# Tuning a nanobody's interface with PaaI

The target is the bacterial hydroxyphenylacetyl-CoA thioesterase PaaI.

Target sequence: MYADDLASQKAGITVDGVGPGRATARMTVTETMINGHAICHGGYVFLLADSAFAFACNTYGAPTVAQACDIVFVRPARLGERLVATAVERGRHGRSGIYDVTVTCGDDVIAEFRGRSRVLNPRAD

Starting nanobody, numbered sequentially rather than by an antibody scheme: QLQLVESGGGLVQAGGSMRLSCAASRNIVFYLMGWHRQAPGKQRELVAKILLDYTDYADSVKGRFTISRDNTKNTVYLQMNSLKVEDTAVYYCAAWSVLTGEEYWGQGTQVTVSS

Computed backbone of the complex, before any changes:
């Protein structure tokens, strides 16, 4: 597995709006991301959503990782589209958290993502 | 293999100020960065953390310490004001990848506050 941030950096993913249980990530679909039909590979859409999730779940003090994730692709993302992934916490219980990420382009939903997070060490700081 | 190098520690009189620096060997945007400290005989404790513009502090240092970062230099800072003898410790820079969970630590820098 390639080291932590290189894939997101090479994809041009930026992150902002980080606060308790929330984050926003952004990516523009580029020529390196598309197939022969100018459609963005779903792995990039997943990476964008996963990046927003990763920041949102790490706003509570202890290092936290993805334990499970799922994604539903609603429509293809296409060359030149500016994608926004908005992560919000749905709940935390014990060492576990649930976060929803909606990936949009303008008013269009591109994907819906749910991440299940796990705190690695409850006493780590 | 992120490398973290602390600098700026040393001897300072109580009431004084000091700035610690942590230089990272590469981009830190996807890392939860933090300063921790360990006084002799005590457990290491979190002092301050930063994730992008989101910051948080231990109660014992709120209002006195400020964490900040300069992404163009891949550097995190800890500005320490109104220093107390109780702030004497080895200060460690830590980075935790939000994407992979991988953890990195610097070697530490000694801060000694004399009365």
């Amino acid at each position: 597995m390639y080291a932590d941030d290189l894939a997101s950096q090479k994809a041009g993913i930026t992150v902002d709006g980080v606060g308790p249980g929330r984050a926003t990530a952004r990516m523009t679909v580029t020529e390196t991301m598309i197939n022969g039909h100018a459609i963005c590979h779903g792995g990039y859409v997943f990476l964008l959503a996963d990046s927003a999730f990763a920041f949102a779940c790490n706003t509570y003090g202890a290092p936290t990782v993805a334990q499970a994730c799922d994604i539903v692709f609603v429509r293809p993302a296409r060359l030149g589209e500016r994608l926004v992934a908005t992560a919000v916490e749905r709940g935390r219980h014990g060492r576990s958290g649930i976060y929803d990420v909606t990936v949009t382009c303008g008013d269009d939903v591109i994907a819906e993502f749910r991440g299940r997070s796990r705190v690695l060490n409850p006493r780590a700081d | 293999q992120l490398q973290l190098v602390e600098s700026g520690g040393g001897l300072v009189q109580a009431g004084g100020s000091m700035r610690l620096s942590c230089a990272a060997s590469r981009n830190i945007v996807f890392y939860l960065m933090g300063w921790h400290r360990q006084a002799p005989g005590k457990q290491r404790e979190l002092v301050a953390k930063i994730l992008l513009d989101y910051t948080d502090y231990a109660d014992s240092v709120k209002g006195r310490f400020t964490i900040s970062r300069d992404n163009t230099k891949n550097t995190v800072y800890l500005q320490m004001n109104s220093l107390k003898v109780e702030d004497t410790a080895v200060y460690y820079c830590a980075a935790w990848s939000v994407l992979t969970g991988e953890e990195y630590w610097g070697q530490g820098t000694q801060v000694t506050v004399s009365s």

All structures and effects on binding here are computed, not measured, and reflect how a prediction model rates the interface.

## CDR3 and the neighboring loops

The first variant, Y104V in CDR3, leaves predicted affinity about the same. Neither side chain keeps a steady contact with the target, so removing the ring appears to cost nothing. The starting design remains the running best.

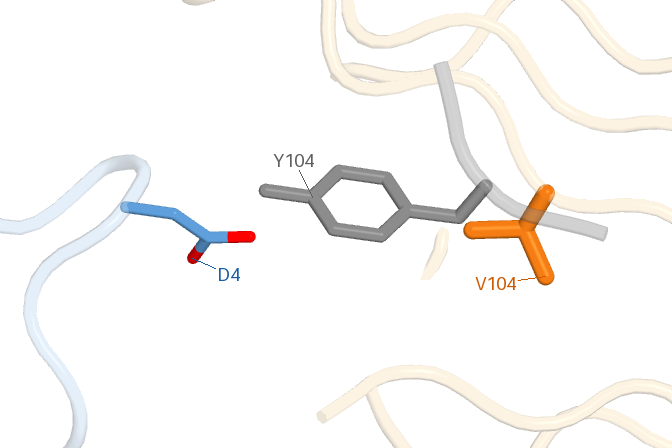
Y104V near target D4, with the old side chain in gray, the new one in orange and the target in blue. These views use one predicted model apiece and draw its polar contacts as dashes; the discussion ignores those that don't recur across predictions.

L52N/V98Y, spanning CDR2 and CDR3, is a far poorer predicted binder. In the running best, binder L52 rests against target V15 and F55, and binder V98 against target A54, F55 and N58. The variant cannot be placed reliably. Added polarity at 52 or bulk at 98 could disrupt this largely hydrophobic patch, but the pair does not separate them.

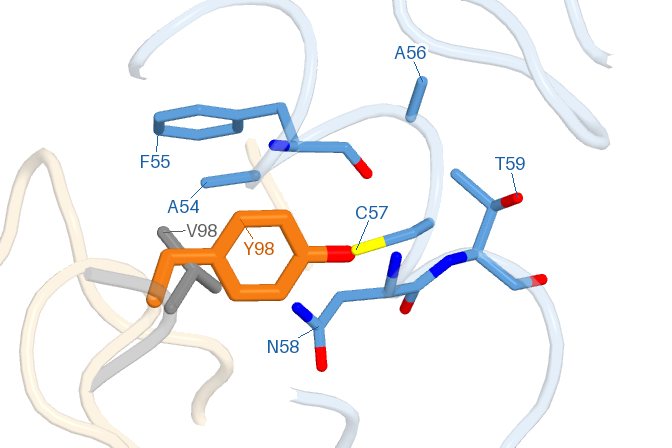
V98Y overlaid on the earlier pose, with target A54, F55 and N58.

W96Y in CDR3 is about level by the score. The tryptophan covers target N58, P63, T64, V65 and L120. Tyrosine keeps N58, P63 and L120 and hydrogen-bonds to the T64 backbone, which may offset the lost packing.

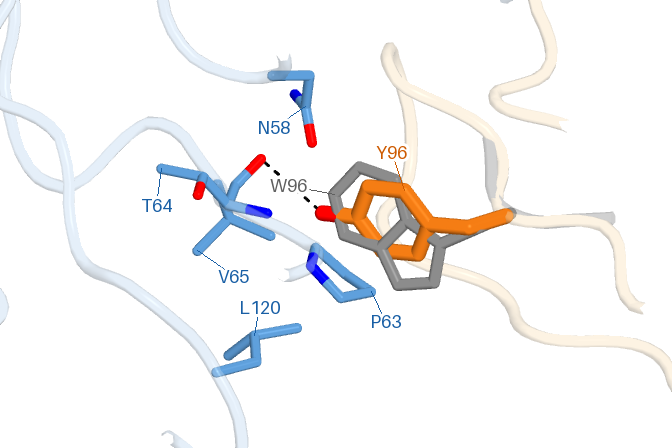
W96Y among target N58, P63, T64, V65 and L120.

The calculation is indifferent to V98L in CDR3. Leucine meets target A54, F55 and N58 just as valine does, suggesting room for a slightly larger aliphatic group. Elsewhere, binder F30 gains target V15 and binder K49 bonds to the target G61 backbone, while binder L99 loses target D4.

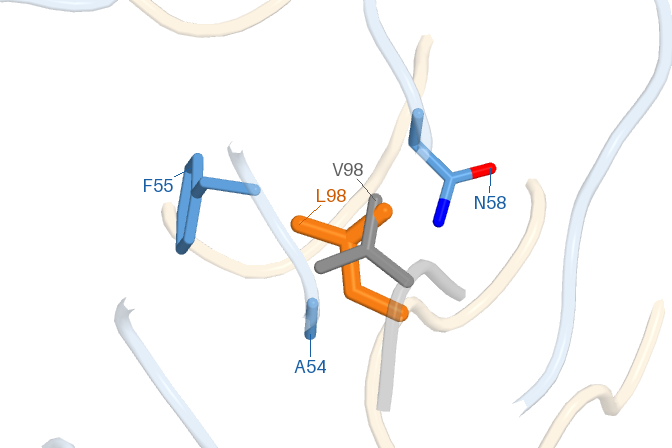
V98L beside target A54, F55 and N58.

With V98Q, predicted affinity decreases sharply. Valine's packing on the target helix gives way to an uncertain pose. Glutamine is close to leucine in size, so the likely problem is burying a polar amide against target A54 and F55.

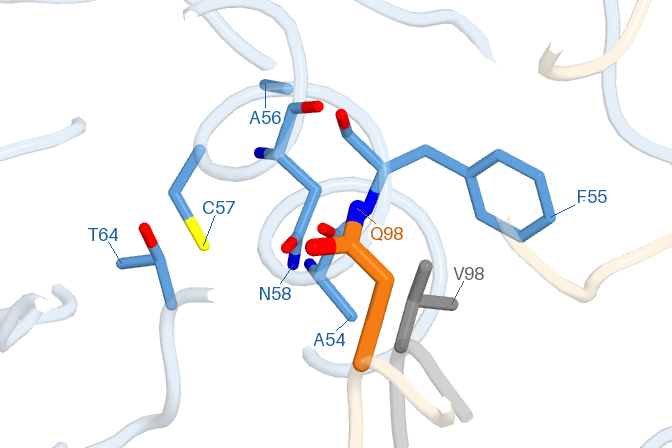
V98Q overlaid on the earlier pose, with target A54, F55 and N58.

W96Q is neither favored nor disfavored. Glutamine gives up much of tryptophan's packing, but retains target P63 and hydrogen-bonds to target N58, while binder K49 gains a bond to the target T59 backbone. An amide may be acceptable here because it finds a partner.

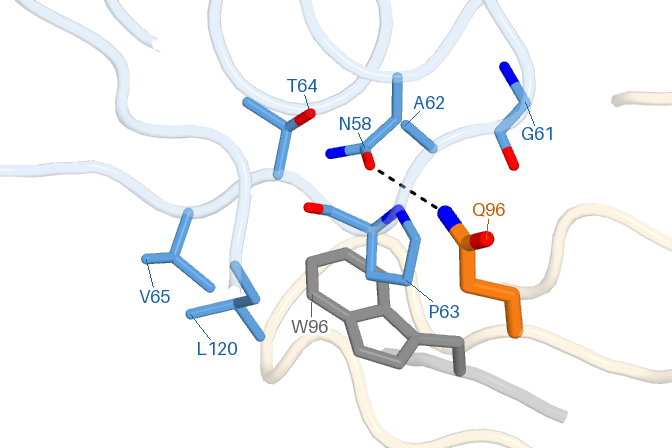
W96Q with target N58, P63, T64, V65 and L120.

In CDR1, R26Y gives a comparable predicted binder. The arginine has no consistent partner, whereas tyrosine leans against target Y2. An added contact need not mean a better design.

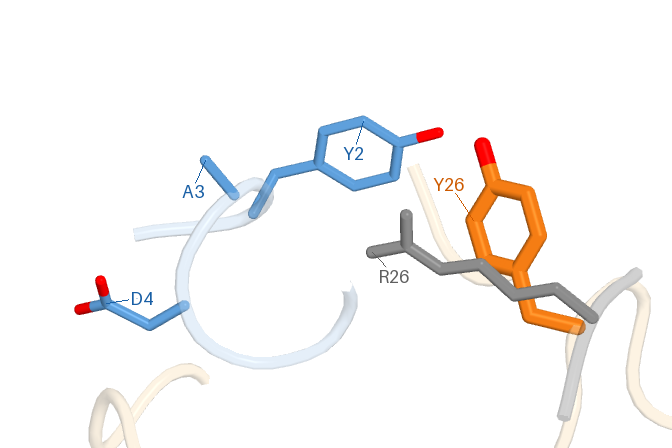
R26Y near target Y2, A3 and D4.

L51D in CDR2 is strongly disfavored by the calculation. Leucine lies against target F55 and N58, and with aspartate no dependable pose emerges. Stripping water from a carboxylate is costly, and a phenyl ring probably offers little in return.

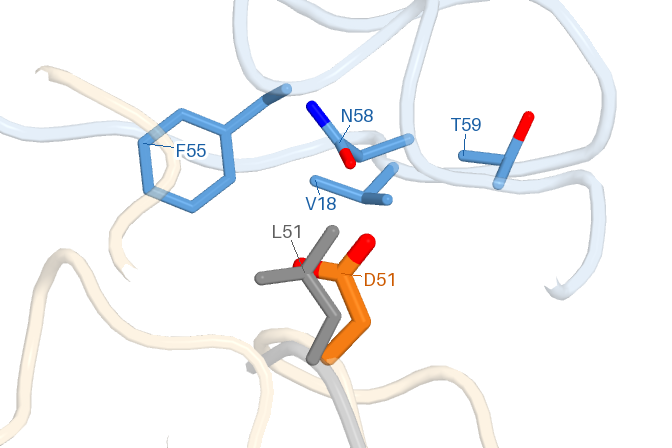
L51D overlaid on the earlier pose, with target V18, F55, N58 and T59.

W96F in CDR3 is superior by the score and becomes the running best. Phenylalanine touches the same target residues as tryptophan: N58, P63, T64, V65 and L120. A compact, wholly nonpolar ring may fit this surface more comfortably, though the contacts alone do not explain the gain.

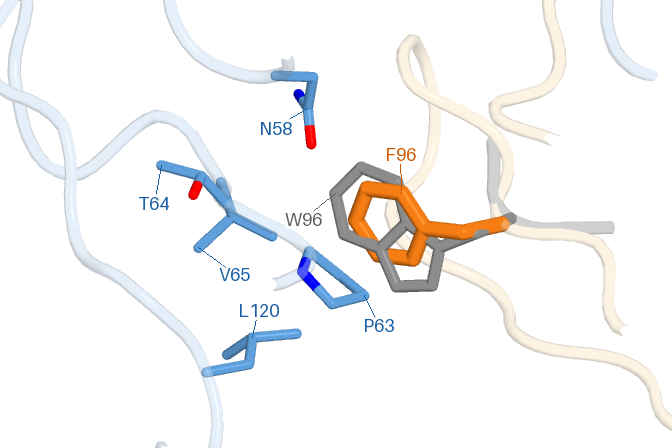
W96F among target N58, P63, T64, V65 and L120.

## CDR1 and the flank of CDR2

Predicted affinity decreases with F30Q/Y54D. In CDR1, F30 contacts target D5, S8 and F55, of which glutamine keeps only F55. In CDR2, Y54 spans target V18, G19, P20 and T59 and bonds to the T59 backbone, while aspartate merely grazes V18, G19 and T59. Both substitutions shed packing, so either could contribute.

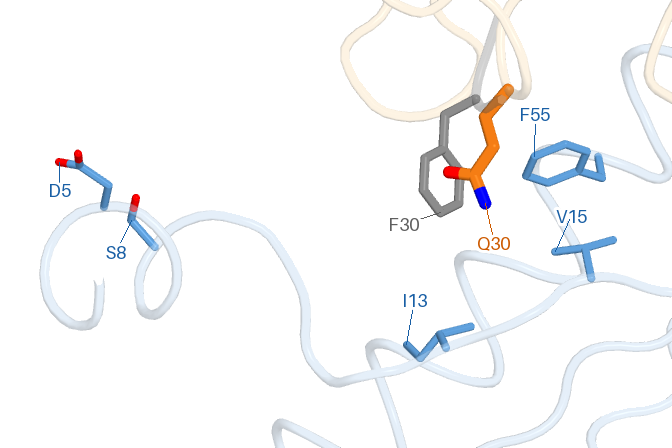
F30Q with target D5, S8 and F55.

L32H in CDR1 is inferior by the score. Leucine only brushes target N58, whereas histidine settles against target G61, and binder N27 picks up target Q9. These added contacts do not account for the decline.

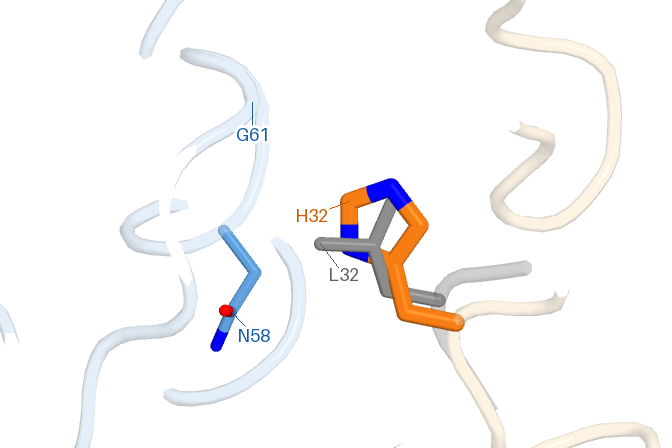
L32H beside target N58 and G61.

The CDR1 pair F30L/Y31N makes little difference to predicted affinity. Leucine keeps target F55 but loses the ring's contacts with D5 and S8. Binder Y31 has no steady partner, and asparagine just skims target D4. Binder L99 also gains target F55.

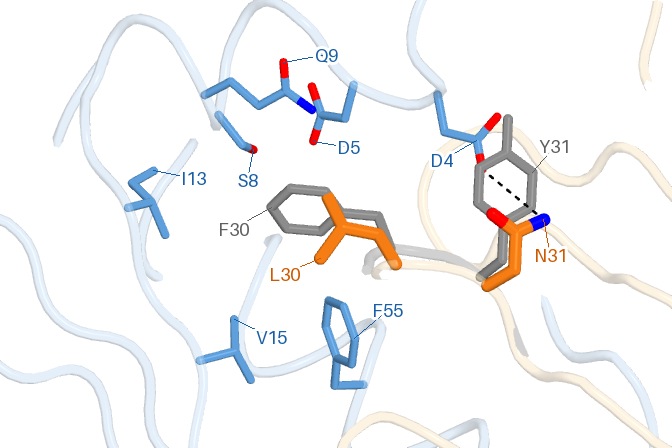
F30L/Y31N with target D4, D5, S8 and F55.

F30M roughly ties with the running best by the score. Methionine likewise retains only target F55, and binder E103 forms a salt bridge with target R123. Together with the previous variant, this suggests that position 30 does not need a ring.

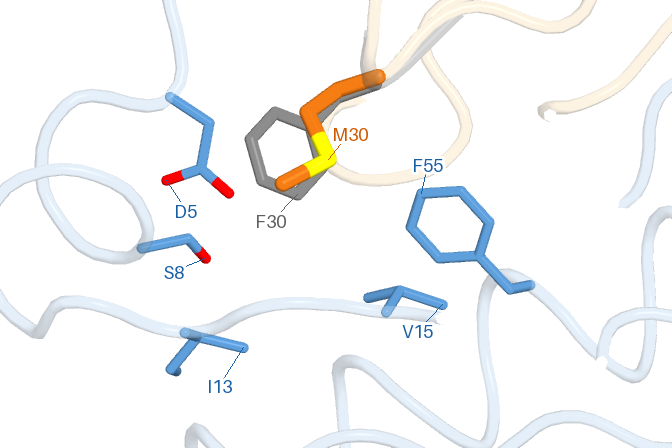
F30M with target D5, S8 and F55.

## CDR2 and the target loop from T59 to P63

Y54L is a far better predicted binder and joins W96F in the running best. Of tyrosine's contacts with target V18, G19, P20 and T59, leucine keeps G19 and T59, and it gives up the backbone hydrogen bond. Binder L51 now reaches target T59 too. The smaller side chain may let CDR2 seat more snugly, although the contacts hardly explain so large a gain.

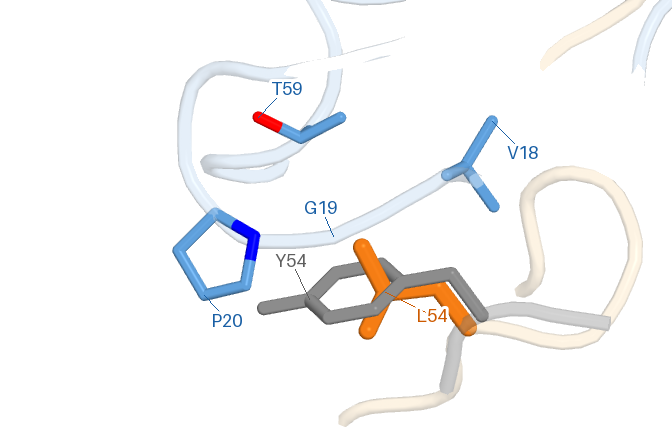
Y54L beside target V18, G19, P20 and T59.

The calculation favors D56F, which is carried forward. Aspartate makes no lasting contact, but phenylalanine lies along target T59, Y60 and G61, plausibly extending the buried surface over this loop. Binder R26 also gains a salt bridge to target D4, while binder K49 stops packing against target G61.

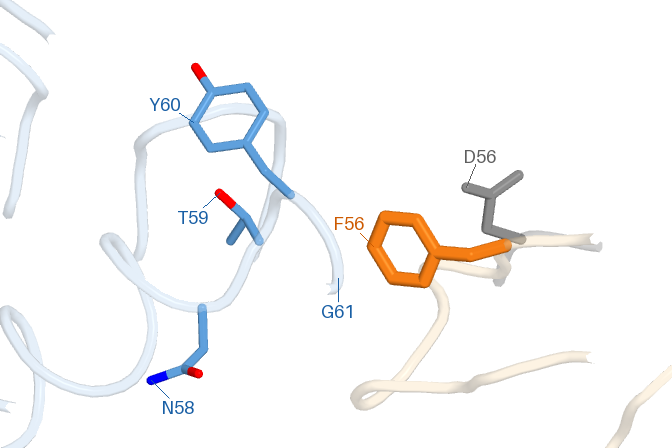
D56F with target N58, T59, Y60 and G61.

With K49R/S97H, in CDR2 and CDR3, predicted affinity increases, and both substitutions enter the running best. Arginine preserves lysine's hydrogen bond to the target G61 backbone and adds packing against target P63. Histidine lightly touches target D5, where serine has no steady contact. Binder L99 gains target D50 and A54, and binder L32 loses target G61. Neither substitution is tested alone, so the credit cannot be assigned.

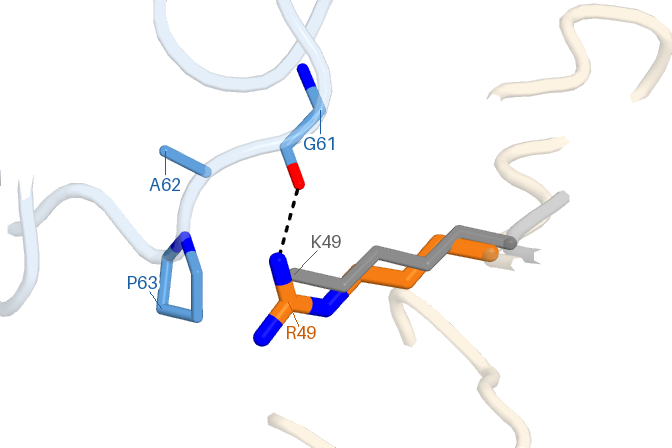
K49R beside target G61, A62 and P63.

## Around the target helix from D50 to N58

V98W in CDR3 is far inferior by the score. Tryptophan still meets valine's partners, target A54, F55 and N58, but the nanobody shifts. Binder L54 loses target V18 and G19, and binder L99 loses target D50. The bulky indole seems to pry other parts of the interface away.

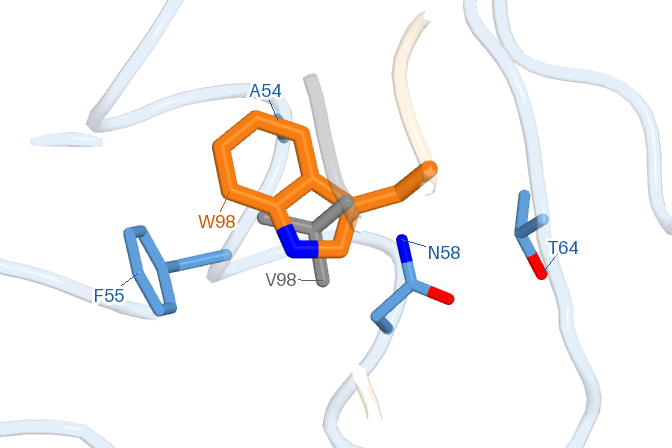
V98W with target A54, F55, N58 and T64.

Next door, L99Q leaves predicted affinity essentially unchanged and is not kept. Leucine sits against target D50 and A54. Glutamine packs against target S51 and A54 and hydrogen-bonds to S8, D50 and S51. Binder Y31 and H97 gain bonds to target D5, but binder E102 brings a like charge near that aspartate. This repulsion and the cost of dehydrating polar groups may cancel the new bonds.

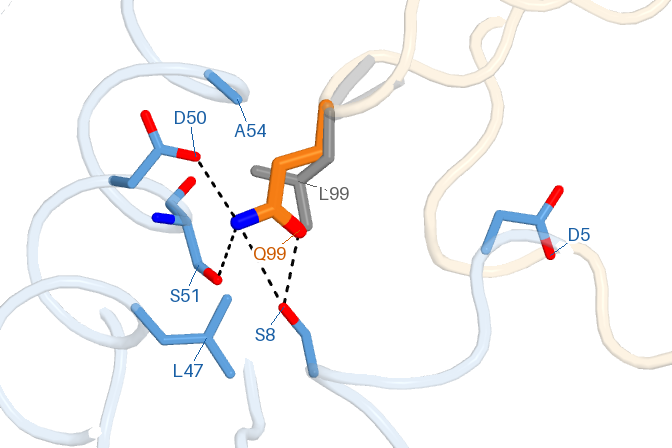
L99Q among target D5, S8, D50, S51 and A54.

L52P in CDR2 yields a poorer predicted binder. Leucine bridges target V15, V18 and F55, while proline reaches only F55, although binder F30 gains target I13. Losing both valines is a plausible cause, and proline may also constrain the loop.

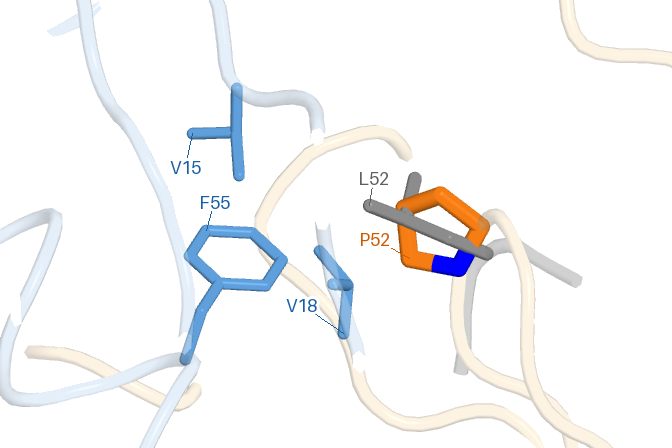
L52P beside target V15, V18 and F55.

## The interface as a whole

The best design overall carries K49R/Y54L/D56F/W96F/S97H. It is a far better predicted binder than the start, and its interface is modelled with confidence.

Final sequence: QLQLVESGGGLVQAGGSMRLSCAASRNIVFYLMGWHRQAPGKQRELVARILLDLTFYADSVKGRFTISRDNTKNTVYLQMNSLKVEDTAVYYCAAFHVLTGEEYWGQGTQVTVSS

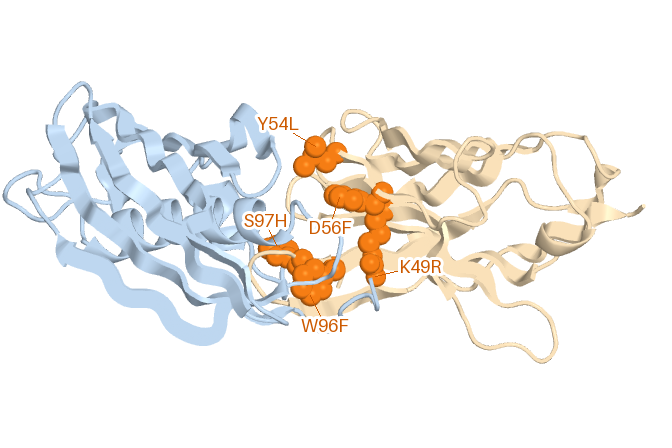
The final complex, with the target in pale blue, the binder in pale orange and side chains that differ from the start as orange spheres.

The predictions favor a hydrophobic center of modest-sized side chains around target F55, supplied by binder L51, L52 and V98, with leucine also accepted at 98. Beside it, they prefer leucine to tyrosine at binder position 54, against target V18, G19 and T59. Along the target stretch from T59 to V65, they favor phenylalanine at binder positions 56 and 96. Binder R49 bonds to the backbone of that stretch and is favored together with H97.

Binder positions 26, 30, 99 and 104 are more forgiving of the substitutions tried, and extra hydrogen bonds alone do not promise higher predicted affinity. The calculations argue against aspartate at 51, proline at 52, histidine at 32, and a polar or bulky aromatic side chain at 98, as well as the pairs L52N/V98Y and F30Q/Y54D.